# Nanobody mutations at a glutaredoxin surface

A cysteine, the first of a CxxC motif, marks one edge of the binding site on this glutaredoxin from Thermodesulfobacteriota. The site extends across neighboring loops and a helix.

Target: MALEIRIYTLSTCSHCKAAKEFLNECGASYDCIELDLLAGEERVDRLNEVIRYNPSISFPTILVGDEVIVGFQEQRLREVLEL

Starting nanobody: QVQLVESGGGLVQAGGSLRLSCAASGNIADLNLMGWYRQTPGSQRELVATILGYGGRYAGNTNYVDSVKGRFTISGDNAKNTVYLQMSSLKPEDTAVYYCNLRELETLEERNYQYWGQGTQVTVSS

Folding the sequences together gives this model.
């Protein structure tokens, strides 16, 4: 079963850029939601999603299947993605 | 800049109810997260509940720690910039100092500014 990956980011966040680069290098398919580029109700809705998974509201917040990974944790990403 | 004043704490028997209030004043950002944390001596502050404010309204978009789901309800009074925590079916384990928190989220940065109240004691006797 393929794991779904979603990453919540800010466009100005260096750790977010590093996480995306890592996923790209791994050839992973992921859905990226860059909150600071959203506006209006869509931004509020996506922010509420982050709050539900990561109440500290920190970036990146990475969902891999049922796992929530806070921050760019390369070793944990490798383990969860079985790399 | 932002001030938070909690009220409503006190002593209550197990199974009882309390309603905490947090009044916010000052220049409050339109997009903010208000919430309640609690702390016992020797422990870190623990999240209890949050409610997202947008456009001067606190209209749903709530989150709760699992231990209080179904027993606690967070709500807001938009006209008064006040957030409430209705606590029901209280247990001795709920005994703590309860702190109101506000996070400004209008400009999203890696770290968001937070404001804390002074805390209100809740004591649940068996």
């Amino acid at each position: 079963m393929a794991l779904e990956i979603r990453i919540y980011t800010l466009s100005t966040c260096s750790h977010c850029k590093a996480a995306k680069e890592f996923l790209n290098e791994c050839g992973a398919s992921y859905d990226c939601i860059e909150l600071d580029l959203l506006a209006g109700e869509e931004r509020v809705d996506r922010l509420n999603e982050v709050i539900r998974y990561n109440p500290s509201i920190s970036f990146p917040t990475i969902l891999v299947g049922d796992e929530v990974i806070v921050g760019f944790q390369e070793q944990r990403l490798r383990e969860v993605l079985e790399l | 800049q932002v001030q938070l004043v909690e009220s409503g704490g006190g002593l209550v028997q197990a199974g009882g109810s309390l309603r905490l209030s947090c009044a916010a004043s000052g220049n409050i950002a339109d997009l903010n997260l208000m919430g309640w944390y609690r702390q016992t001596p020797g422990s870190q502050r623990e999240l209890v509940a949050t409610i997202l404010g947008y456009g001067g309204r606190y209209a749903g978009n709530t989150n709760y720690v699992d231990s209080v789901k179904g027993r606690f309800t967070i709500s807001g009074d938009n006209a008064k910039n006040t957030v409430y925590l209705q606590m029901s079916s209280l247990k001795p384990e709920d005994t703590a100092v309860y702190y109101c928190n506000l996070r400004e989220l209008e400009t999203l940065e890696e770290r968001n500014y937070q404001y804390w109240g002074q805390g209100t004691q809740v004591t649940v006797s068996s």

All structures and binding outcomes here are computed, and none has been tested experimentally. Numbering is sequential along each chain. Mutations are always in the nanobody, whose CDR1 and CDR2 initially face the helix while CDR3 reaches toward target C13.

## 1. G55K, R103K, R111E

In CDR3, R103 hydrogen-bonds to the backbone of target P55 and S56. G55 (CDR2) and R111 (CDR3) have no steady contacts.

The mutant is more likely to bind, by the model, and becomes the current lead. K103 rests on target S56, and binder N112 gains a hydrogen bond to the target I57 backbone. CDR3 may settle better, though no single mutation can be credited.

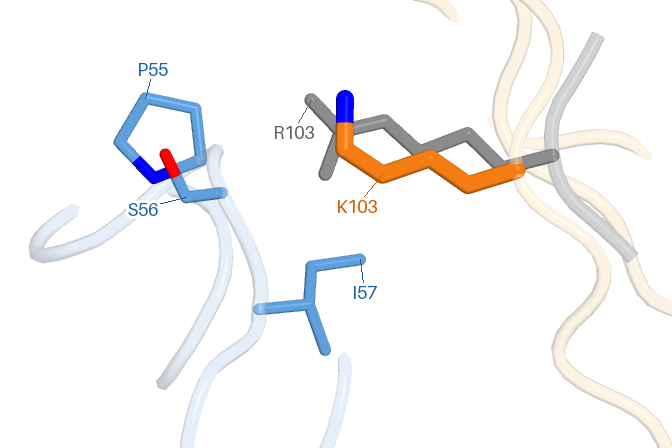
R103K beside target P55, S56 and I57, with the old side chain gray, the new one orange and the target blue. These views use one predicted model apiece and draw its polar contacts as dashes; only those that persist from model to model count as bonds in the text.

## 2. T50V, E110W

T50 (CDR2) grazes target I51 and P55. E110 lies against target C13 and hydrogen-bonds with H15 and F59.

The model rates binding much less likely and finds no reliable pose. Tryptophan may be too bulky for this polar edge, or the threonine hydroxyl may be missed.

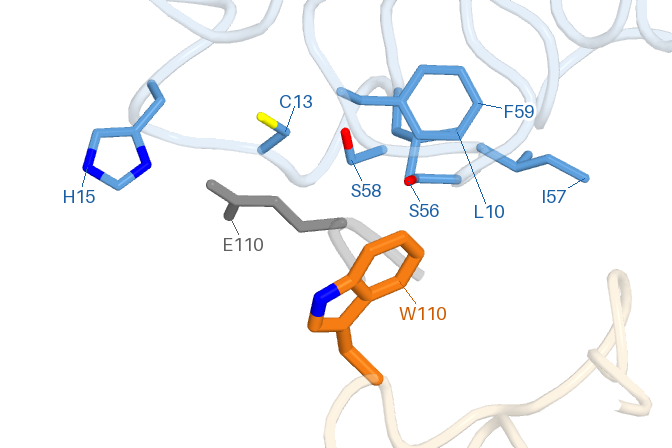
E110W, overlaid on the earlier pose, near target C13, H15 and F59.

## 3. L33D, L52K, E110M

L33 (CDR1) and L52 (CDR2) both touch target I51, and L33 also meets I57. E110 sits at target C13 and H15.

Predicted binding becomes far less likely, with no credible complex. Placing charges against hydrophobic isoleucines is a plausible cause.

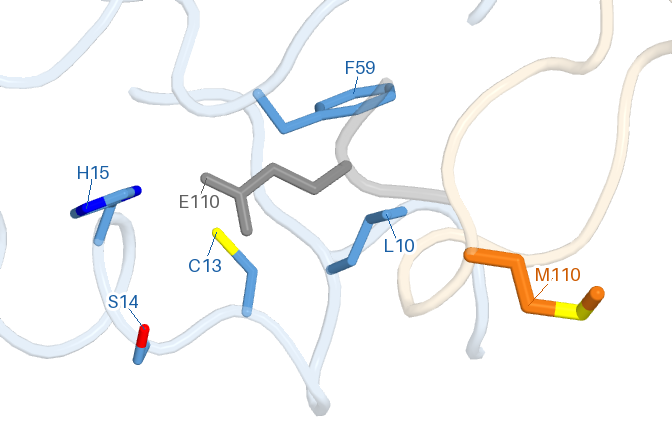
E110M, overlaid on the earlier pose, near target C13, S14 and H15.

## 4. E109K, Y113I

In CDR3, E109 brushes target L10 and F59, while Y113 has no stable partner.

By the model, this mutant is more likely to bind, and both mutations are kept. K109 only skims target L10 and I113 makes no steady contact. Binder L31 gains target R43, but the contacts offer no clear explanation.

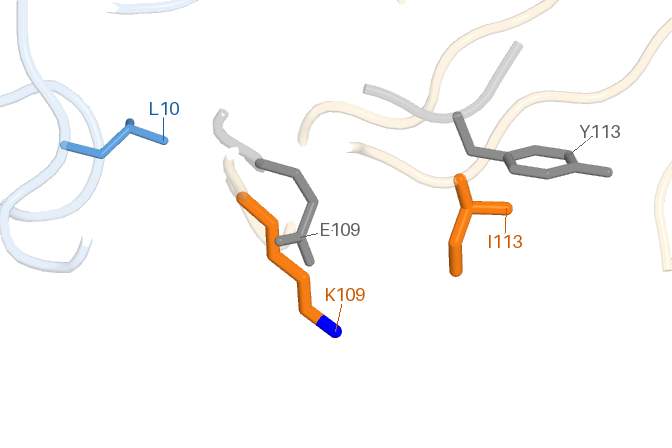
E109K and Y113I, with target L10.

## 5. E104D, E110S, N112T

E110 touches target C13 and hydrogen-bonds to the S14 backbone. E104 and N112, also in CDR3, lack steady contacts.

The modelled likelihood of binding is about the same, so the current lead stays. S110 forms a backbone hydrogen bond to target T12, perhaps trading one polar anchor for another.

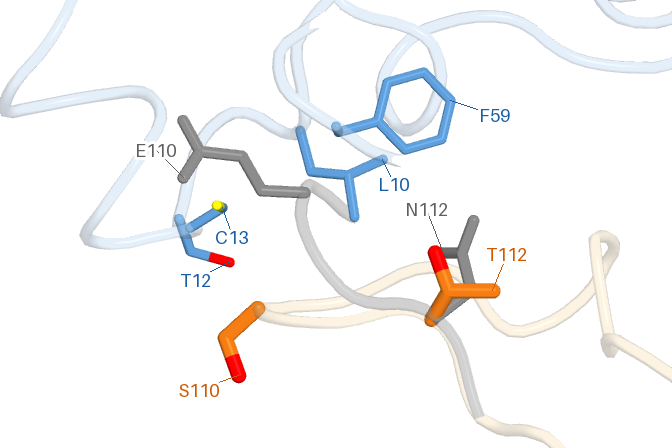
E110S and N112T near target L10, T12, C13 and F59, with the old binder overlaid on the new pose.

## 6. E104D, T107R, E110S

E104D and E110S return, again replacing the glutamate at target C13 and S14. T107 (CDR3) grazes target R43.

This combination is more likely to bind, according to the model, and takes the lead. S110 lightly touches target T12, while D104 and R107 have no steady partners. Comparison with mutant 5 points to gaining R107 or keeping N112, for reasons the contacts do not show.

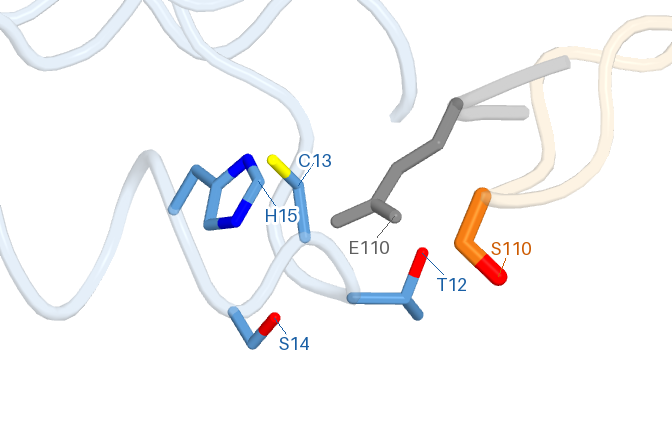
E110S beside target T12, C13, S14 and H15.

## 7. I51L, L52R, L108M

In CDR2, binder I51 skims target I51, and L52 rests on target L47 and N48. L108 (CDR3) nestles among target L10, L35, D36 and R43.

The model makes binding much less likely and cannot place the nanobody reliably. Arginine probably suits the helix poorly, and flexible methionine may fit less snugly than leucine.

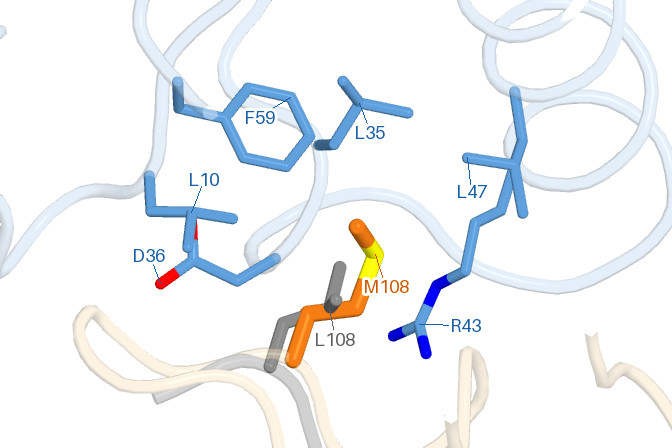
L108M among target L10, L35, D36 and R43.

## 8. Y58F, I113Y

Neither Y58 (CDR2) nor I113 (CDR3) touches the target steadily.

The mutant is nevertheless far less likely to bind, by the model, and has no dependable pose. Contacts cannot explain this, although I113Y reverses part of mutant 4 and may alter the loop's shape.

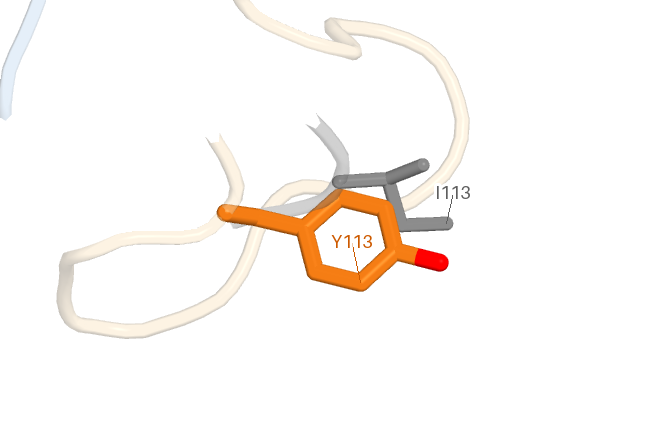
I113Y, with no target residue close enough to draw.

## 9. Y54L, L105Y, E106Y

Y54 (CDR2) lies on target V44. L105 and E106 (CDR3) hydrogen-bond through their backbones to target R43, and L105 also contacts target L47 and I57.

Binding is predicted to be much less likely, and no convincing pose emerges. Adjacent tyrosines may distort the backbone that holds the arginine.

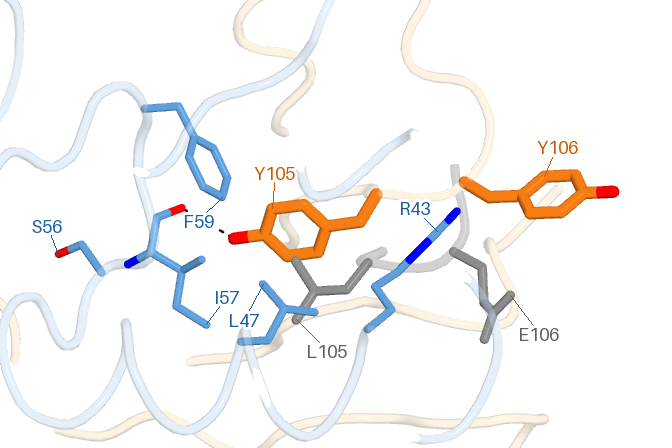
L105Y and E106Y near target R43, L47 and I57.

## 10. L52F, Y54F

L52 contacts target L47 and N48, and Y54 covers V44 on the same helix.

The model finds this mutant less likely to bind. F52 meets target N48, I51 and I57, while F54 loses steady contact. CDR2 seems to rearrange, and a new salt bridge from binder R57 to target D45 does not compensate.

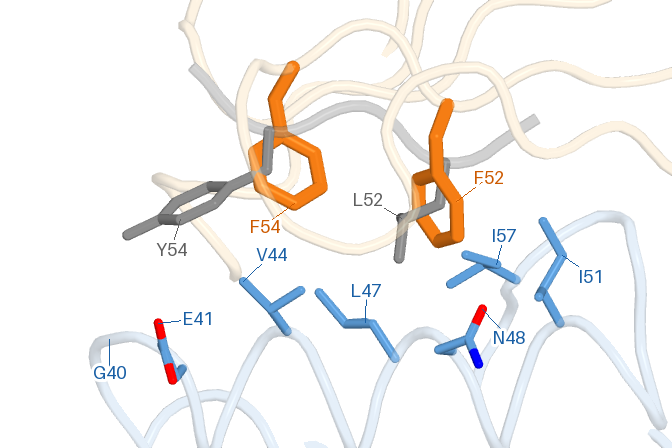
L52F and Y54F along target V44, L47, N48, I51 and I57.

## 11. T50I, L105F

T50 rests on target P55 and hydrogen-bonds to its backbone. L105 touches target R43, L47 and I57.

By the model, binding is far less likely. F105 keeps the same partners, and I50 contacts target I51, P55 and I57 without the hydrogen bond. The missing hydroxyl or the added bulk could be responsible.

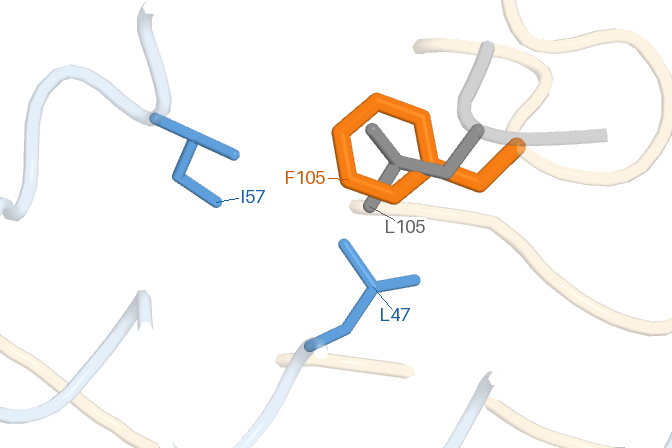
L105F against target L47 and I57.

## 12. L31Y, K103V, L108Y

L31 (CDR1) lies across target R43, V44 and L47. K103 hydrogen-bonds to the backbone of target S56 and I57, and L108 sits by target L10 and L35.

The mutant is much less likely to bind in the model, which yields no trustworthy pose. Tyrosines may overfill both leucine sites, and valine cannot replace lysine's hydrogen bonds.

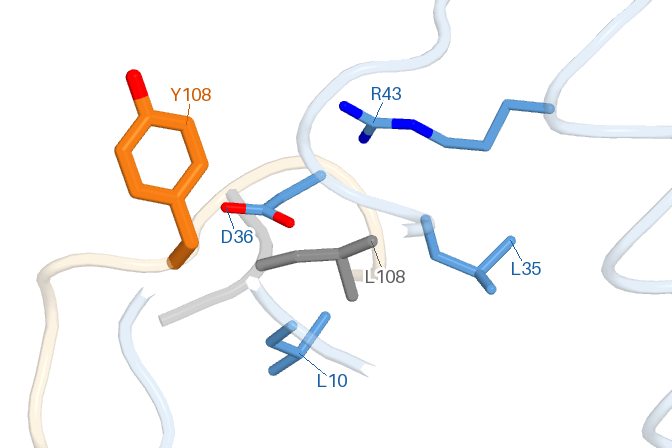
L108Y, overlaid on the earlier pose, near target L10, L35, D36 and R43.

## 13. L33M, Y54K, E106R

L33 touches target S56 and I57, Y54 covers target V44, and the E106 backbone holds target R43.

The predicted chance of binding falls sharply. The pose shifts: M33 meets target I51 and I57, K54 only grazes V44, and R106 keeps the backbone bond. Losing the aromatic ring, or adding positive charge near target R43, may be costly.

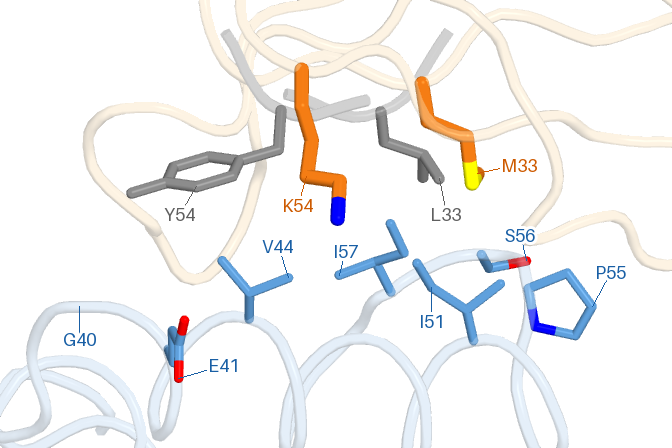
L33M and Y54K near target V44, I51 and I57.

## 14. L31I, L33W, L105P

These leucines cover the middle of the site, including target V44, L47 and I57.

Binding is far less likely, by the model, with no reliable placement. Proline constrains the backbone beside target R43, and tryptophan may crowd I57.

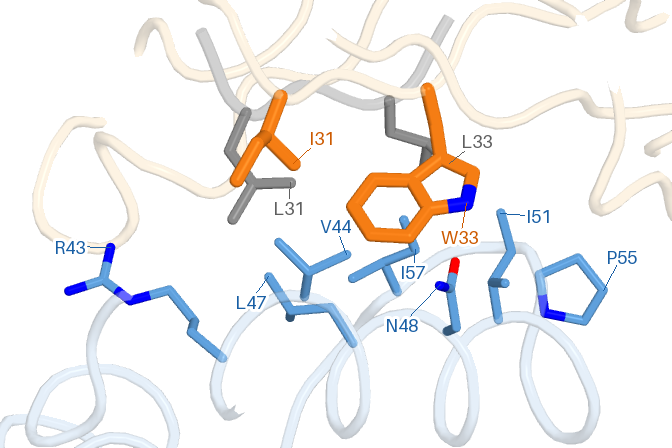
L33W and L31I near target R43, V44, L47 and I57.

## 15. K103V, L105I, S110G

K103 hydrogen-bonds to the backbone of target S56 and I57, L105 contacts target L47 and I57, and S110 brushes target T12.

The model judges the mutant much less likely to bind and settles on no firm pose. K103V is shared with mutant 12, making it a suspect, though it is never tested alone.

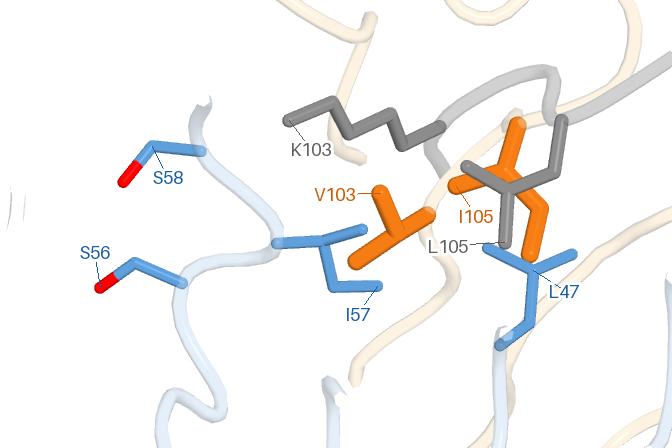
L105I and K103V near target L47, S56 and I57.

## 16. G53S, Y58F, N112L

G53 and Y58 in CDR2 and N112 in CDR3 have no lasting target contacts.

The mutant is more likely to bind, by the model, and becomes the current lead. L112 reaches target I57, plausibly extending the hydrophobic interface, while S53 and F58 make no steady contact. Binder Y37 gains a hydrogen bond to target S56 as T50 leaves target P55. Tolerance of Y58F here suggests that I113Y caused the decline in mutant 8.

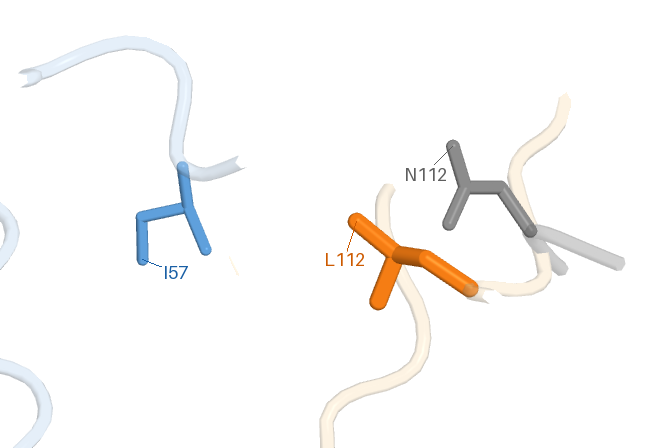
N112L beside target I57.

## 17. K103R, S110E, E111R

These mutations restore starting residues. K103 hydrogen-bonds to target S56, S110 to target T12, and E111 skims target L10.

Modelled binding becomes less likely. R103 hydrogen-bonds to the backbone of target P55 and S56, E110 returns to target C13 and S14, and R111 has no steady contact. The longer side chains may displace nearby residues, since binder Y37 and A59 lose hydrogen bonds.

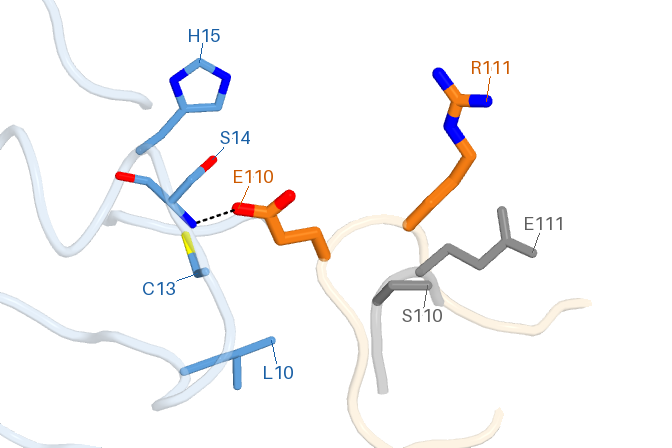
S110E and E111R near target L10, C13, S14 and H15, with the old binder overlaid on the new pose.

## What the target favors

Mutant 16, which also carries the mutations of mutants 1, 4 and 6, is the best design. By the model, it is far more likely to bind than the starting nanobody.

Final nanobody: QVQLVESGGGLVQAGGSLRLSCAASGNIADLNLMGWYRQTPGSQRELVATILSYKGRFAGNTNYVDSVKGRFTISGDNAKNTVYLQMSSLKPEDTAVYYCNLKDLERLKSELIQYWGQGTQVTVSS

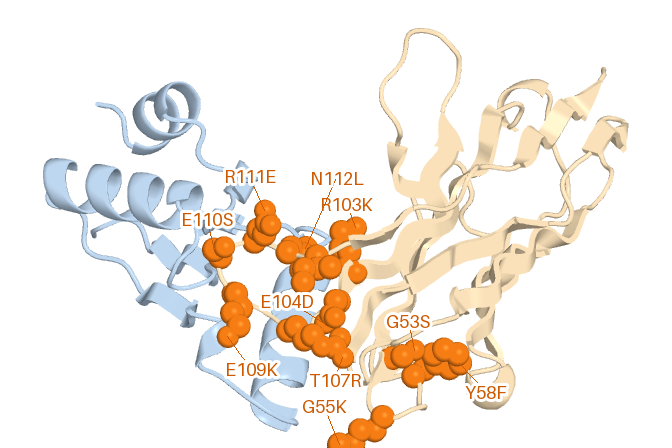
The final complex, with the target pale blue, the binder pale orange and mutated side chains as orange spheres.

The predictions favor leucines over the target's hydrophobic surface: binder L31 and L105 on target L47, L52 on target I51, L33 and L112 on target I57, and L108 by target L10 and L35. Binder Y54 covers target V44.

Polar contacts frame this core. The backbones of binder L105 and E106 hold target R43, K103 and Y37 hydrogen-bond to target S56, and the small S110 sits at target T12.

The predictions disfavor charged or aromatic replacements for the core leucines, replacing Y54, and valine at binder position 103. Because mutations were always combined, these preferences remain inferences.